Replacements in a nanobody directed at a bacterial dodecin domain-containing protein

The target is a bacterial dodecin domain-containing protein: MSIARVTEISATSPHGFDDAVKQGLKRASKTLRNIKGVWIKDQNGLVENGELKEFKVNMLVTFELEE

The starting nanobody, numbered sequentially along its chain, is: QVQLVESGGGLVQAGGSLRLSCAASGRTSSINIMGWFRQAPGKEREIVGAILGPRGSTYYADSVRGRVTISRDYAQNTVYLQMNSLKPEDTAVYYCAADGGREFVEISNEGDYDYWGQGTQVTVSS

This is the structural model for those sequences.
């Protein structure tokens, strides 16, 4: 039997919000097993000289604990 | 680099309220997340909640959800933890923590926070 758990991560990319999600999940998988889903909680960007420079995403990651 | 100083701890009876403060100084422009952790006697340090960015998305641990609120005063570089309906189980040393501008933070993982205050004691009597 598995028990579903949720944790929140914050990830930043210089390339885009979708990249921030992908890289964040990649990093999370190093410590979390059986990641099943992600819920995007928040997105924000850093703007300098009229250009988006950083893409930040806060997300809830669903994973399962093995018995 | 970054210095964090907690205040506002003390003794309060069950059902009461306290507001903790965390003043940040130094090179604070790189901070993305400020969080509150607590450590009860004989237990591991655990997250209470965190606040992110200028508009303040918040996270709260299940054990305190509905009883705490985190807010920020941008002019004073201060984050607050308002705690209500306090229980004896909330007795702990409360720590303020901040990241150092990391590209990845697991919000409940104390190892992802670079700067820590010295802590303030909260004691809730029954």
């Amino acid at each position: 039997m598995s028990i579903a758990r949720v944790t929140e991560i914050s990830a930043t990319s210089p390339h885009g919000f979708d990249d921030a999600v992908k890289q964040g999940l990649k990093r999370a998988s190093k410590t979390l097993r059986n990641i099943k889903g992600v819920w995007i909680k928040d997105q924000n960007g850093l703007v300098e000289n009229g250009e988006l420079k950083e893409f930040k995403v806060n997300m809830l990651v669903t994973f399962e604990l093995e018995e | 680099q970054v210095q964090l100083v907690e205040s506002g701890g003390g003794l309060v009876q069950a059902g009461g309220s306290l507001r903790l403060s965390c003043a940040a100084s130094g090179r604070t422009s790189s901070i993305n997340i400020m969080g509150w952790f607590r450590q009860a006697p004989g237990k591991e340090r655990e997250i209470v909640g965190a606040i992110l960015g200028p508009r303040g998305s918040t996270y709260y641990a299940d054990s305190v959800r509905g009883r705490v609120t985190i807010s920020r005063d941008y002019a004073q570089n201060t984050v607050y933890l308002q705690m209500n309906s306090l229980k004896p189980e909330d007795t702990a040393v409360y720590y303020c923590a901040a990241d150092g501008g990391r590209e990845f933070v697991e919000i409940s993982n104390e190892g992802d926070y670079d700067y820590w205050g010295q802590g303030t004691q909260v004691t809730v009597s029954s």

All structures here are computed, and every statement about binding is a prediction from a modelled interface, not a measurement.

1. What follows from p.Ser57Arg with p.Phe104Asn? The binder's Ser57, in CDR2, only brushes target Lys41 and Asp42, while Phe104, in CDR3, lies against target Ile9 on a strand and Gly24, Arg27 and Ala28 on a helix. Predicted affinity is lower, and the starting design remains the template. The variant has no reliable placement on the target. Asparagine probably covers the strand and helix less well than an aromatic ring, though this pair cannot separate the two effects.

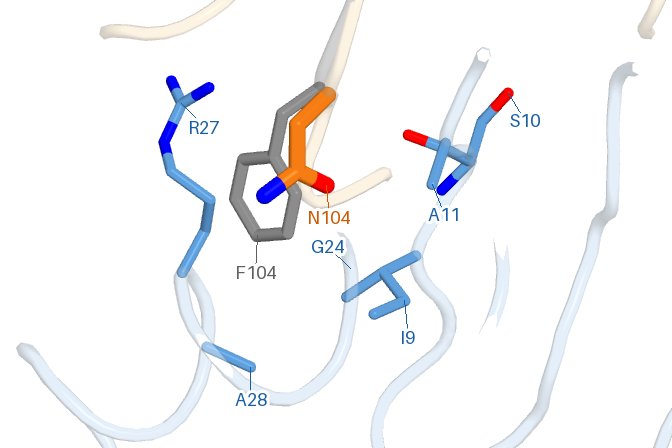
Position 104 in p.Phe104Asn, overlaid on the template's pose near target Ile9, Gly24, Arg27 and Ala28, with the old side chain gray, the new one orange and target residues blue. Each close-up shows one of several predicted models, with close polar atoms joined by dashes; the discussion ignores those that don't recur across predictions.

2. How does p.Ser57Glu with p.Tyr59His fare? Both sites are in CDR2, where Ser57 grazes target Lys41 and Asp42, and Tyr59 rests on target Glu8. The modelled interface improves, and this variant becomes the template. Glu57 forms a salt bridge with Lys41, and His59 adds a hydrogen bond to its packing on Glu8. Elsewhere, binder Arg55 pairs with Asp42, while binder Glu106 loses its packing on target Ile9. The new polar contacts may outweigh Glu57's closeness to the like charges of Glu8 and Asp42.

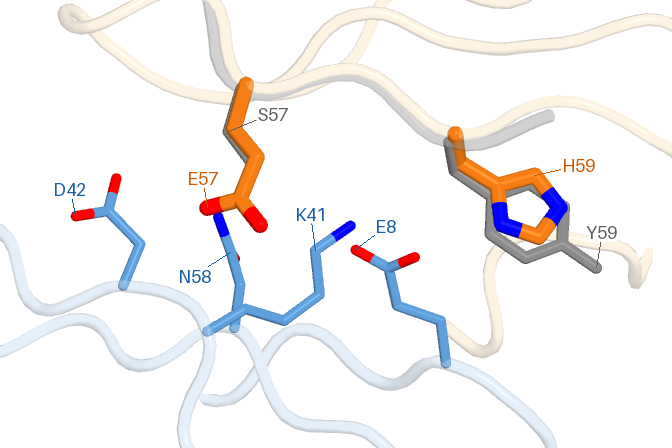
The replacements p.Ser57Glu and p.Tyr59His with target Glu8, Lys41, Asp42 and Asn58.

3. What is the effect of p.Glu103Arg with p.Val105Phe? These CDR3 residues make backbone-to-backbone hydrogen bonds with a target strand, Glu103 with Thr12 and Val105 with Ser10. The pair is expected to reduce affinity greatly and is dropped. No dependable complex emerges. Although backbone bonds do not require a particular side chain, the reversed charge or the bulky ring could prevent the two strands from lining up.

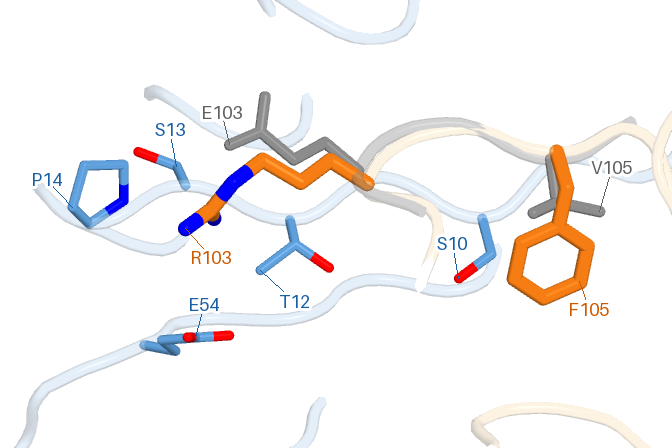
The replacements p.Glu103Arg and p.Val105Phe with target Ser10, Thr12, Ser13, Pro14 and Glu54.

4. Does p.Arg55Tyr with p.Phe104Ile change the prediction? Arg55, in CDR2, contacts target Asp42 and forms a salt bridge with it, and Phe104 spans target Ile9 and the helix. There is a large predicted loss, so the template stands. The binder's position is too uncertain to assign new contacts. Tyrosine cannot supply the positive charge, and isoleucine, though hydrophobic, lacks a broad, flat face. Either could contribute.

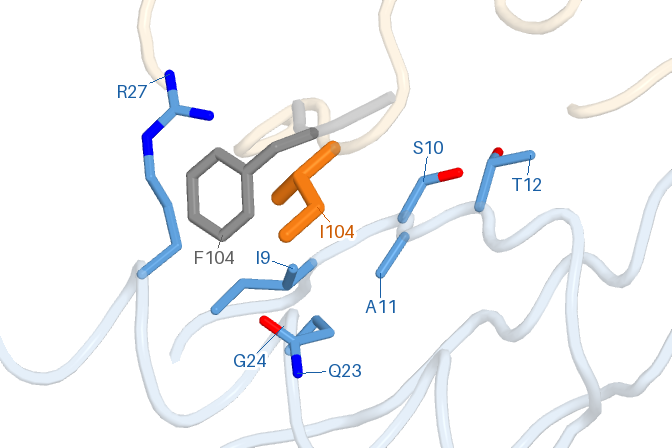
The replacement p.Phe104Ile, overlaid on the template's pose beside target Ile9, Ala11, Gly24 and Arg27.

5. What happens with p.Phe104Tyr and p.Glu106Arg together? Phe104 sits on target Ile9, Gly24, Arg27 and Ala28, and Glu106, also in CDR3, touches and hydrogen-bonds to target Thr7. The modelled interface deteriorates sharply, and neither replacement is kept. The variant cannot be placed with confidence. Tyrosine adds only a hydroxyl group, whereas arginine reverses a charge and lengthens the side chain, making it the more plausible cause on chemical grounds.

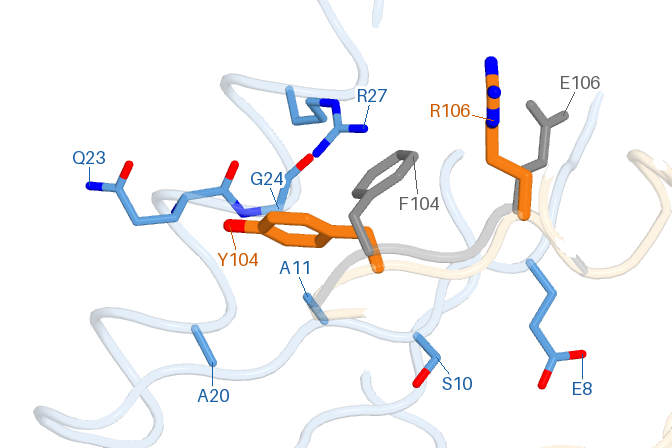
The replacements p.Phe104Tyr and p.Glu106Arg, overlaid on the template's pose with target Glu8, Ser10, Gly24 and Arg27.

6. What does p.Phe104Asn do on its own? The original ring lies between target Ile9 and the helix that carries Gly24, Arg27 and Ala28. Predicted affinity is far lower, and the template is unchanged. No trustworthy binding arrangement is found, and here the effect belongs to position 104 alone. Glycine and alanine leave room on the helix surface that a ring can fill, and a short polar amide probably leaves that space poorly covered.

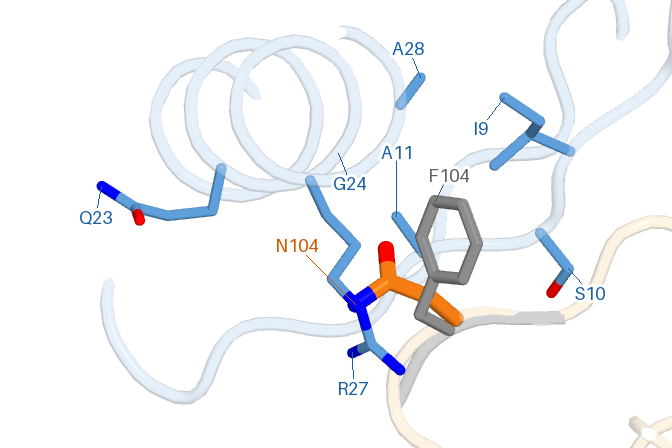
The replacement p.Phe104Asn, overlaid on the template's pose with target Ile9, Gly24, Arg27 and Ala28.

7. How does p.Phe104Tyr fare alongside p.Ile107Trp? Phe104 contacts target Ile9 and the helix, while Ile107, in CDR3, rests against target Glu8 and shares backbone hydrogen bonding with it. This combination is expected to reduce affinity substantially and is not carried forward. Its modelled placement is unreliable. The large indole of tryptophan may crowd the strand pairing at Glu8, although that replacement is not tested alone.

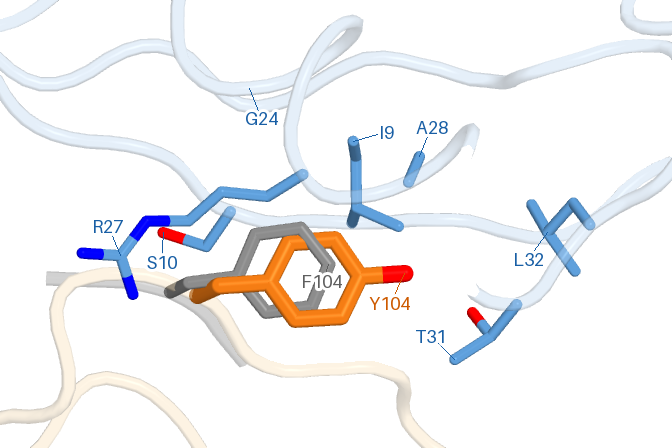
The replacement p.Phe104Tyr with target Ile9, Gly24, Arg27, Ala28, Thr31 and Leu32.

8. What results from p.Arg55Phe with p.Phe104Tyr? Arg55 holds the salt bridge to target Asp42, and Phe104 covers target Ile9, Gly24, Arg27 and Ala28. Predicted affinity is about the same, so the template stays. Tyr104 keeps the contacts of phenylalanine, and Phe55 settles against target Asn44. Binder Glu57 gains packing on Asp42, while binder Asn32 loses its hydrogen bond to target Ser10. Tyrosine thus appears acceptable at 104 and the salt bridge dispensable, which points toward Ile104, Arg106 and Trp107 as the causes of the predicted losses in variants 4, 5 and 7.

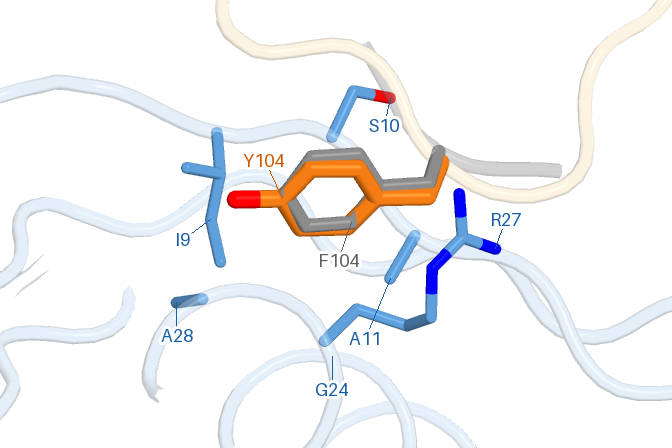
The replacement p.Phe104Tyr with target Ile9, Ser10, Ala11, Gly24, Arg27 and Ala28.

9. What is the effect of p.Asn32Glu? The binder's Asn32, in CDR1, hydrogen-bonds to target Ser10 and leans on target Lys56. The modelled interface is essentially level with the template, which is retained. Glu32 still touches Lys56 but gives up the Ser10 bond, and no salt bridge appears despite the opposite charges. The hydrogen bond therefore seems to contribute little.

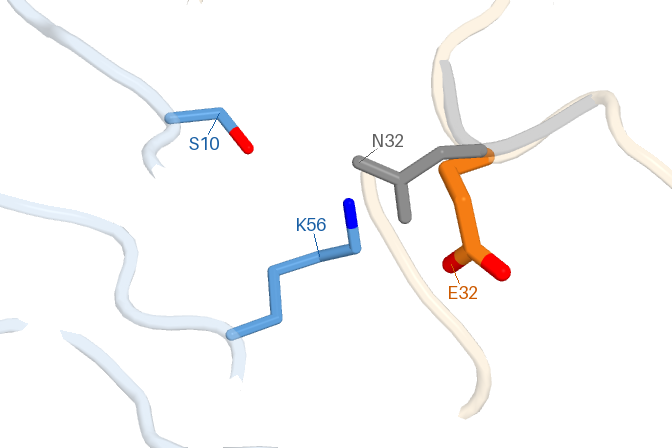
The replacement p.Asn32Glu with target Ser10 and Lys56.

10. What follows from p.Asn32Trp with p.Leu52Tyr? Asn32 contacts target Ser10 and Lys56, and Leu52, in CDR2, lies against target Asn58. The predicted gain is large, and this variant becomes the template. Trp32 covers target Asn44 and Lys56, without the Ser10 bond. Tyr52 keeps the Asn58 contact, reaches Asp42 and hydrogen-bonds to Glu8, while binder Glu57 loses its salt bridge to Lys41. Broad rings with polar groups probably suit these polar strands, but the credit cannot be divided between the two replacements.

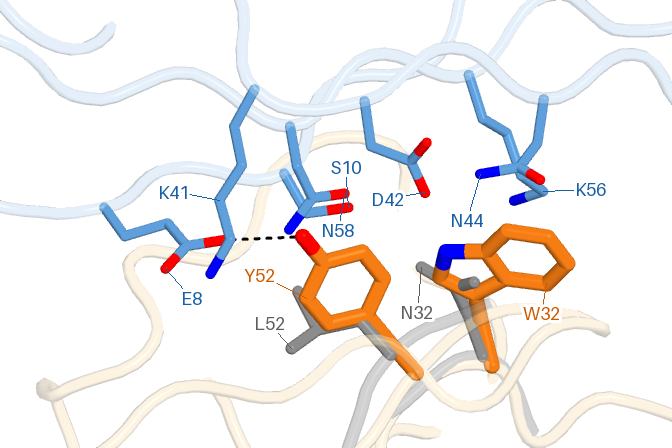
The replacements p.Asn32Trp and p.Leu52Tyr with target Glu8, Ser10, Asp42, Asn44, Lys56 and Asn58.

11. How does p.Phe104Lys compare with this template? Phe104 still rests on target Ile9, Gly24, Arg27 and Ala28. Predicted affinity is much lower, and phenylalanine stays. The variant finds no convincing position on the target. A flexible lysine is probably a poor substitute for a rigid ring, and it would bring a positive charge close to Arg27.

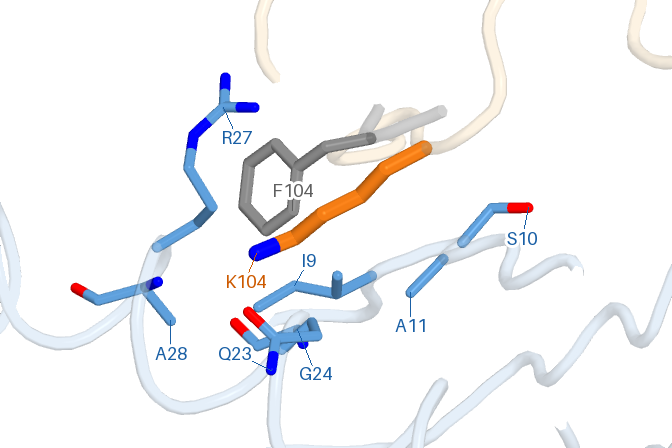
The replacement p.Phe104Lys, overlaid on the template's pose near target Ile9, Gly24, Arg27 and Ala28.

12. What happens with p.Thr58Val and p.Phe104Tyr? The binder's Thr58, in CDR2, makes a backbone hydrogen bond to target Lys41, and Phe104 spans target Ile9 and the helix. Predicted affinity barely moves, and the template is kept. Val58 preserves the bond and Tyr104 preserves the packing, although binder Glu106 no longer packs against target Thr7. Valine resembles threonine in shape, so the hydroxyl at 58 seems unnecessary, and tyrosine again appears to serve at 104.

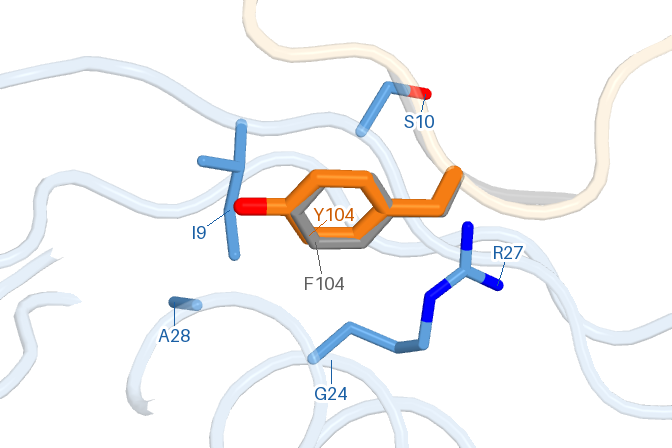
The replacement p.Phe104Tyr with target Ile9, Ser10, Gly24, Arg27 and Ala28.

13. What does p.Phe104Val with p.Ile107Lys do? Phe104 lies on target Ile9, Gly24, Arg27 and Ala28, while Ile107 meets target Glu8 through packing and backbone bonding. The modelled interface deteriorates markedly, so the pair is dropped. Val104 touches Ala11, Gln23, Gly24 and Arg27 but misses Ile9 and Ala28. Lys107 keeps the Glu8 contacts and adds a salt bridge to it and a hydrogen bond to target Asn58. Binder Tyr52 bonds to target Lys41 and binder Asp112 pairs with Arg27, but Tyr52 loses its packing on target Asp42 and Arg55 its salt bridge. The added polar contacts apparently cannot offset these changes, of which the missing ring is probably the most costly.

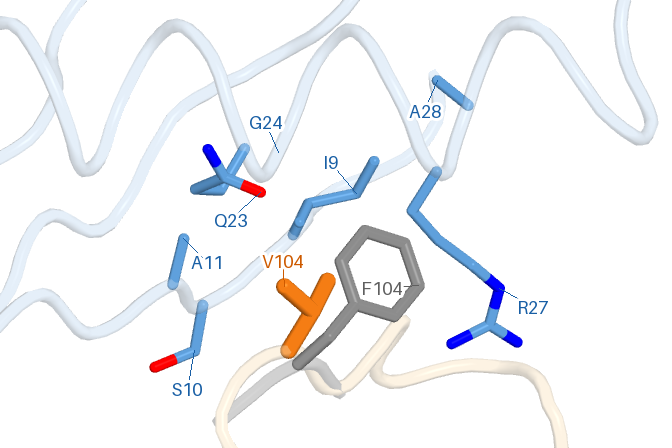
The replacement p.Phe104Val with target Ile9, Ala11, Gln23, Gly24, Arg27 and Ala28.

14. What is the result of p.Phe104Ser alone? The ring being replaced contacts target Ile9 and the helix residues Gly24, Arg27 and Ala28. A large predicted loss leaves the template in place. The model gives no credible binding arrangement. Serine is small and polar, and like asparagine it probably leaves the space between strand and helix unfilled.

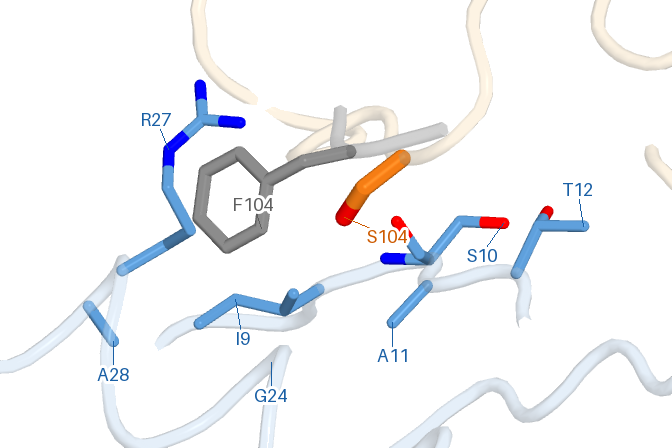
The replacement p.Phe104Ser, overlaid on the template's pose with target Ile9, Gly24, Arg27 and Ala28.

15. How does p.Pro54Met fare? Pro54, in CDR2, sits against target Asn44. The replacement is expected to enhance affinity and joins the template. Met54 makes a backbone hydrogen bond to Asn44 and reaches target Leu46. Binder Tyr52 also gains packing on target Glu8, and binder Glu57 is no longer close to the like charge of Asp42. Replacing proline frees a backbone NH and relaxes the loop, which may permit the new bond, while the long nonpolar side chain suits leucine.

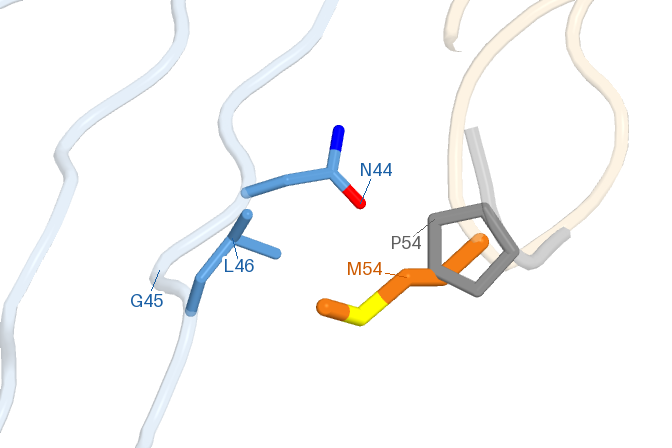
The replacement p.Pro54Met with target Asn44, Gly45 and Leu46.

16. What is the effect of p.Glu106Phe? In the current template, Glu106 hydrogen-bonds to target Thr7 and touches target Ile9. Predicted affinity is higher, and the variant becomes the template. Phe106 gives up the hydrogen bond but packs against target Thr7, Ile9, Ala28, Thr31 and Leu32, and binder Ile107 now touches Ile9 too. This largely nonpolar patch probably prefers a ring to a charge, which also fits the result with Arg106 in variant 5.

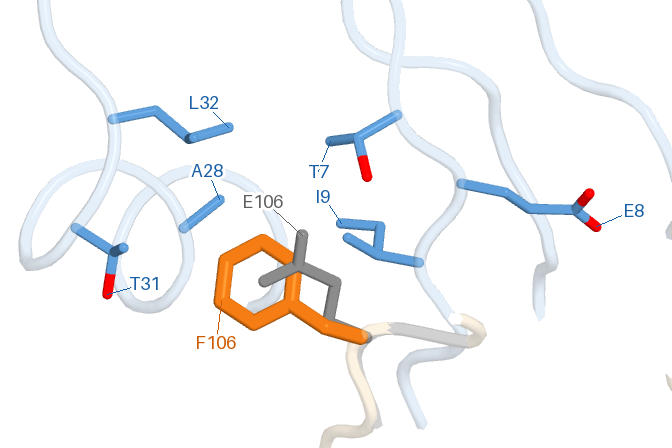
The replacement p.Glu106Phe with target Thr7, Ile9, Ala28, Thr31 and Leu32.

17. What follows from p.Gly53Val? Gly53, in CDR2, makes only glancing contact with target Asp42 and Asn44. Predicted affinity falls steeply, and glycine is retained. Val53 has no persistent contact with the target. Binder Met54 loses both its bond to Asn44 and its packing on Leu46, and Tyr52 loses Asp42, although Glu57 regains the Lys41 salt bridge. Glycine probably allows a close approach or a loop shape that branched valine cannot match.

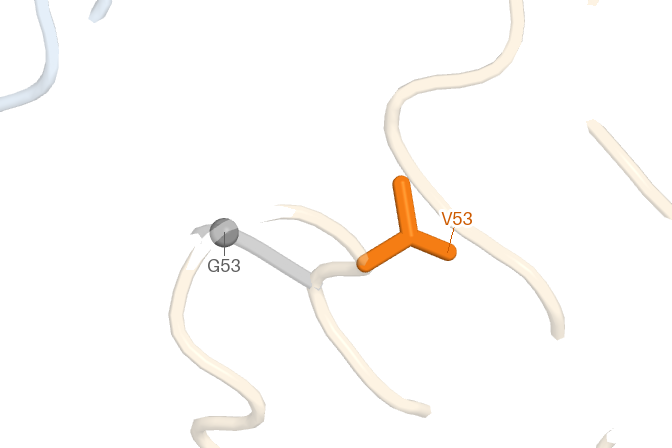
The replacement p.Gly53Val, with the previous binder overlaid on the new pose and no target residue near enough to draw.

The best design overall is variant 16, which carries p.Asn32Trp, p.Leu52Tyr, p.Pro54Met, p.Ser57Glu, p.Tyr59His and p.Glu106Phe. Its interface is modelled with confidence, and its predicted affinity is far higher than that of the starting design.

Its sequence is: QVQLVESGGGLVQAGGSLRLSCAASGRTSSIWIMGWFRQAPGKEREIVGAIYGMRGETHYADSVRGRVTISRDYAQNTVYLQMNSLKPEDTAVYYCAADGGREFVFISNEGDYDYWGQGTQVTVSS

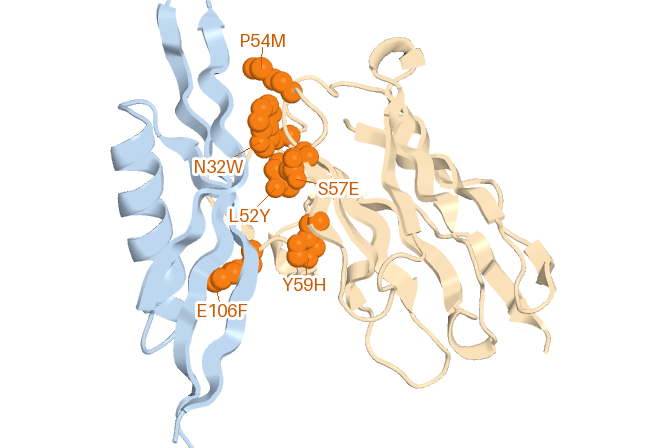
The whole final complex, with the target pale blue, the binder pale orange and side chains that differ from the start as orange spheres.

Against this target, the predictions favor a CDR3 whose residues 103, 105 and 107 pair by their backbones with target Thr12, Ser10 and Glu8. Between them, aromatic side chains fill the space where strand meets helix: phenylalanine or tyrosine at binder position 104, and phenylalanine at 106.

On the neighbouring strands, the predictions favor tryptophan at binder position 32 together with tyrosine at 52, glycine at 53, and methionine at 54 to reach target Leu46. Glutamate at 57 and histidine at 59 are favored as a pair, near target Lys41 and Glu8. Positions 55 and 58 appear more tolerant.

The predictions argue against small, aliphatic or charged residues at 104 and against valine at 53. They also disfavor Arg103 with Phe105, Arg106 and Trp107, although these appear only in paired replacements. Overall, close packing and an intact strand pairing seem to matter more to the modelled interface than additional salt bridges.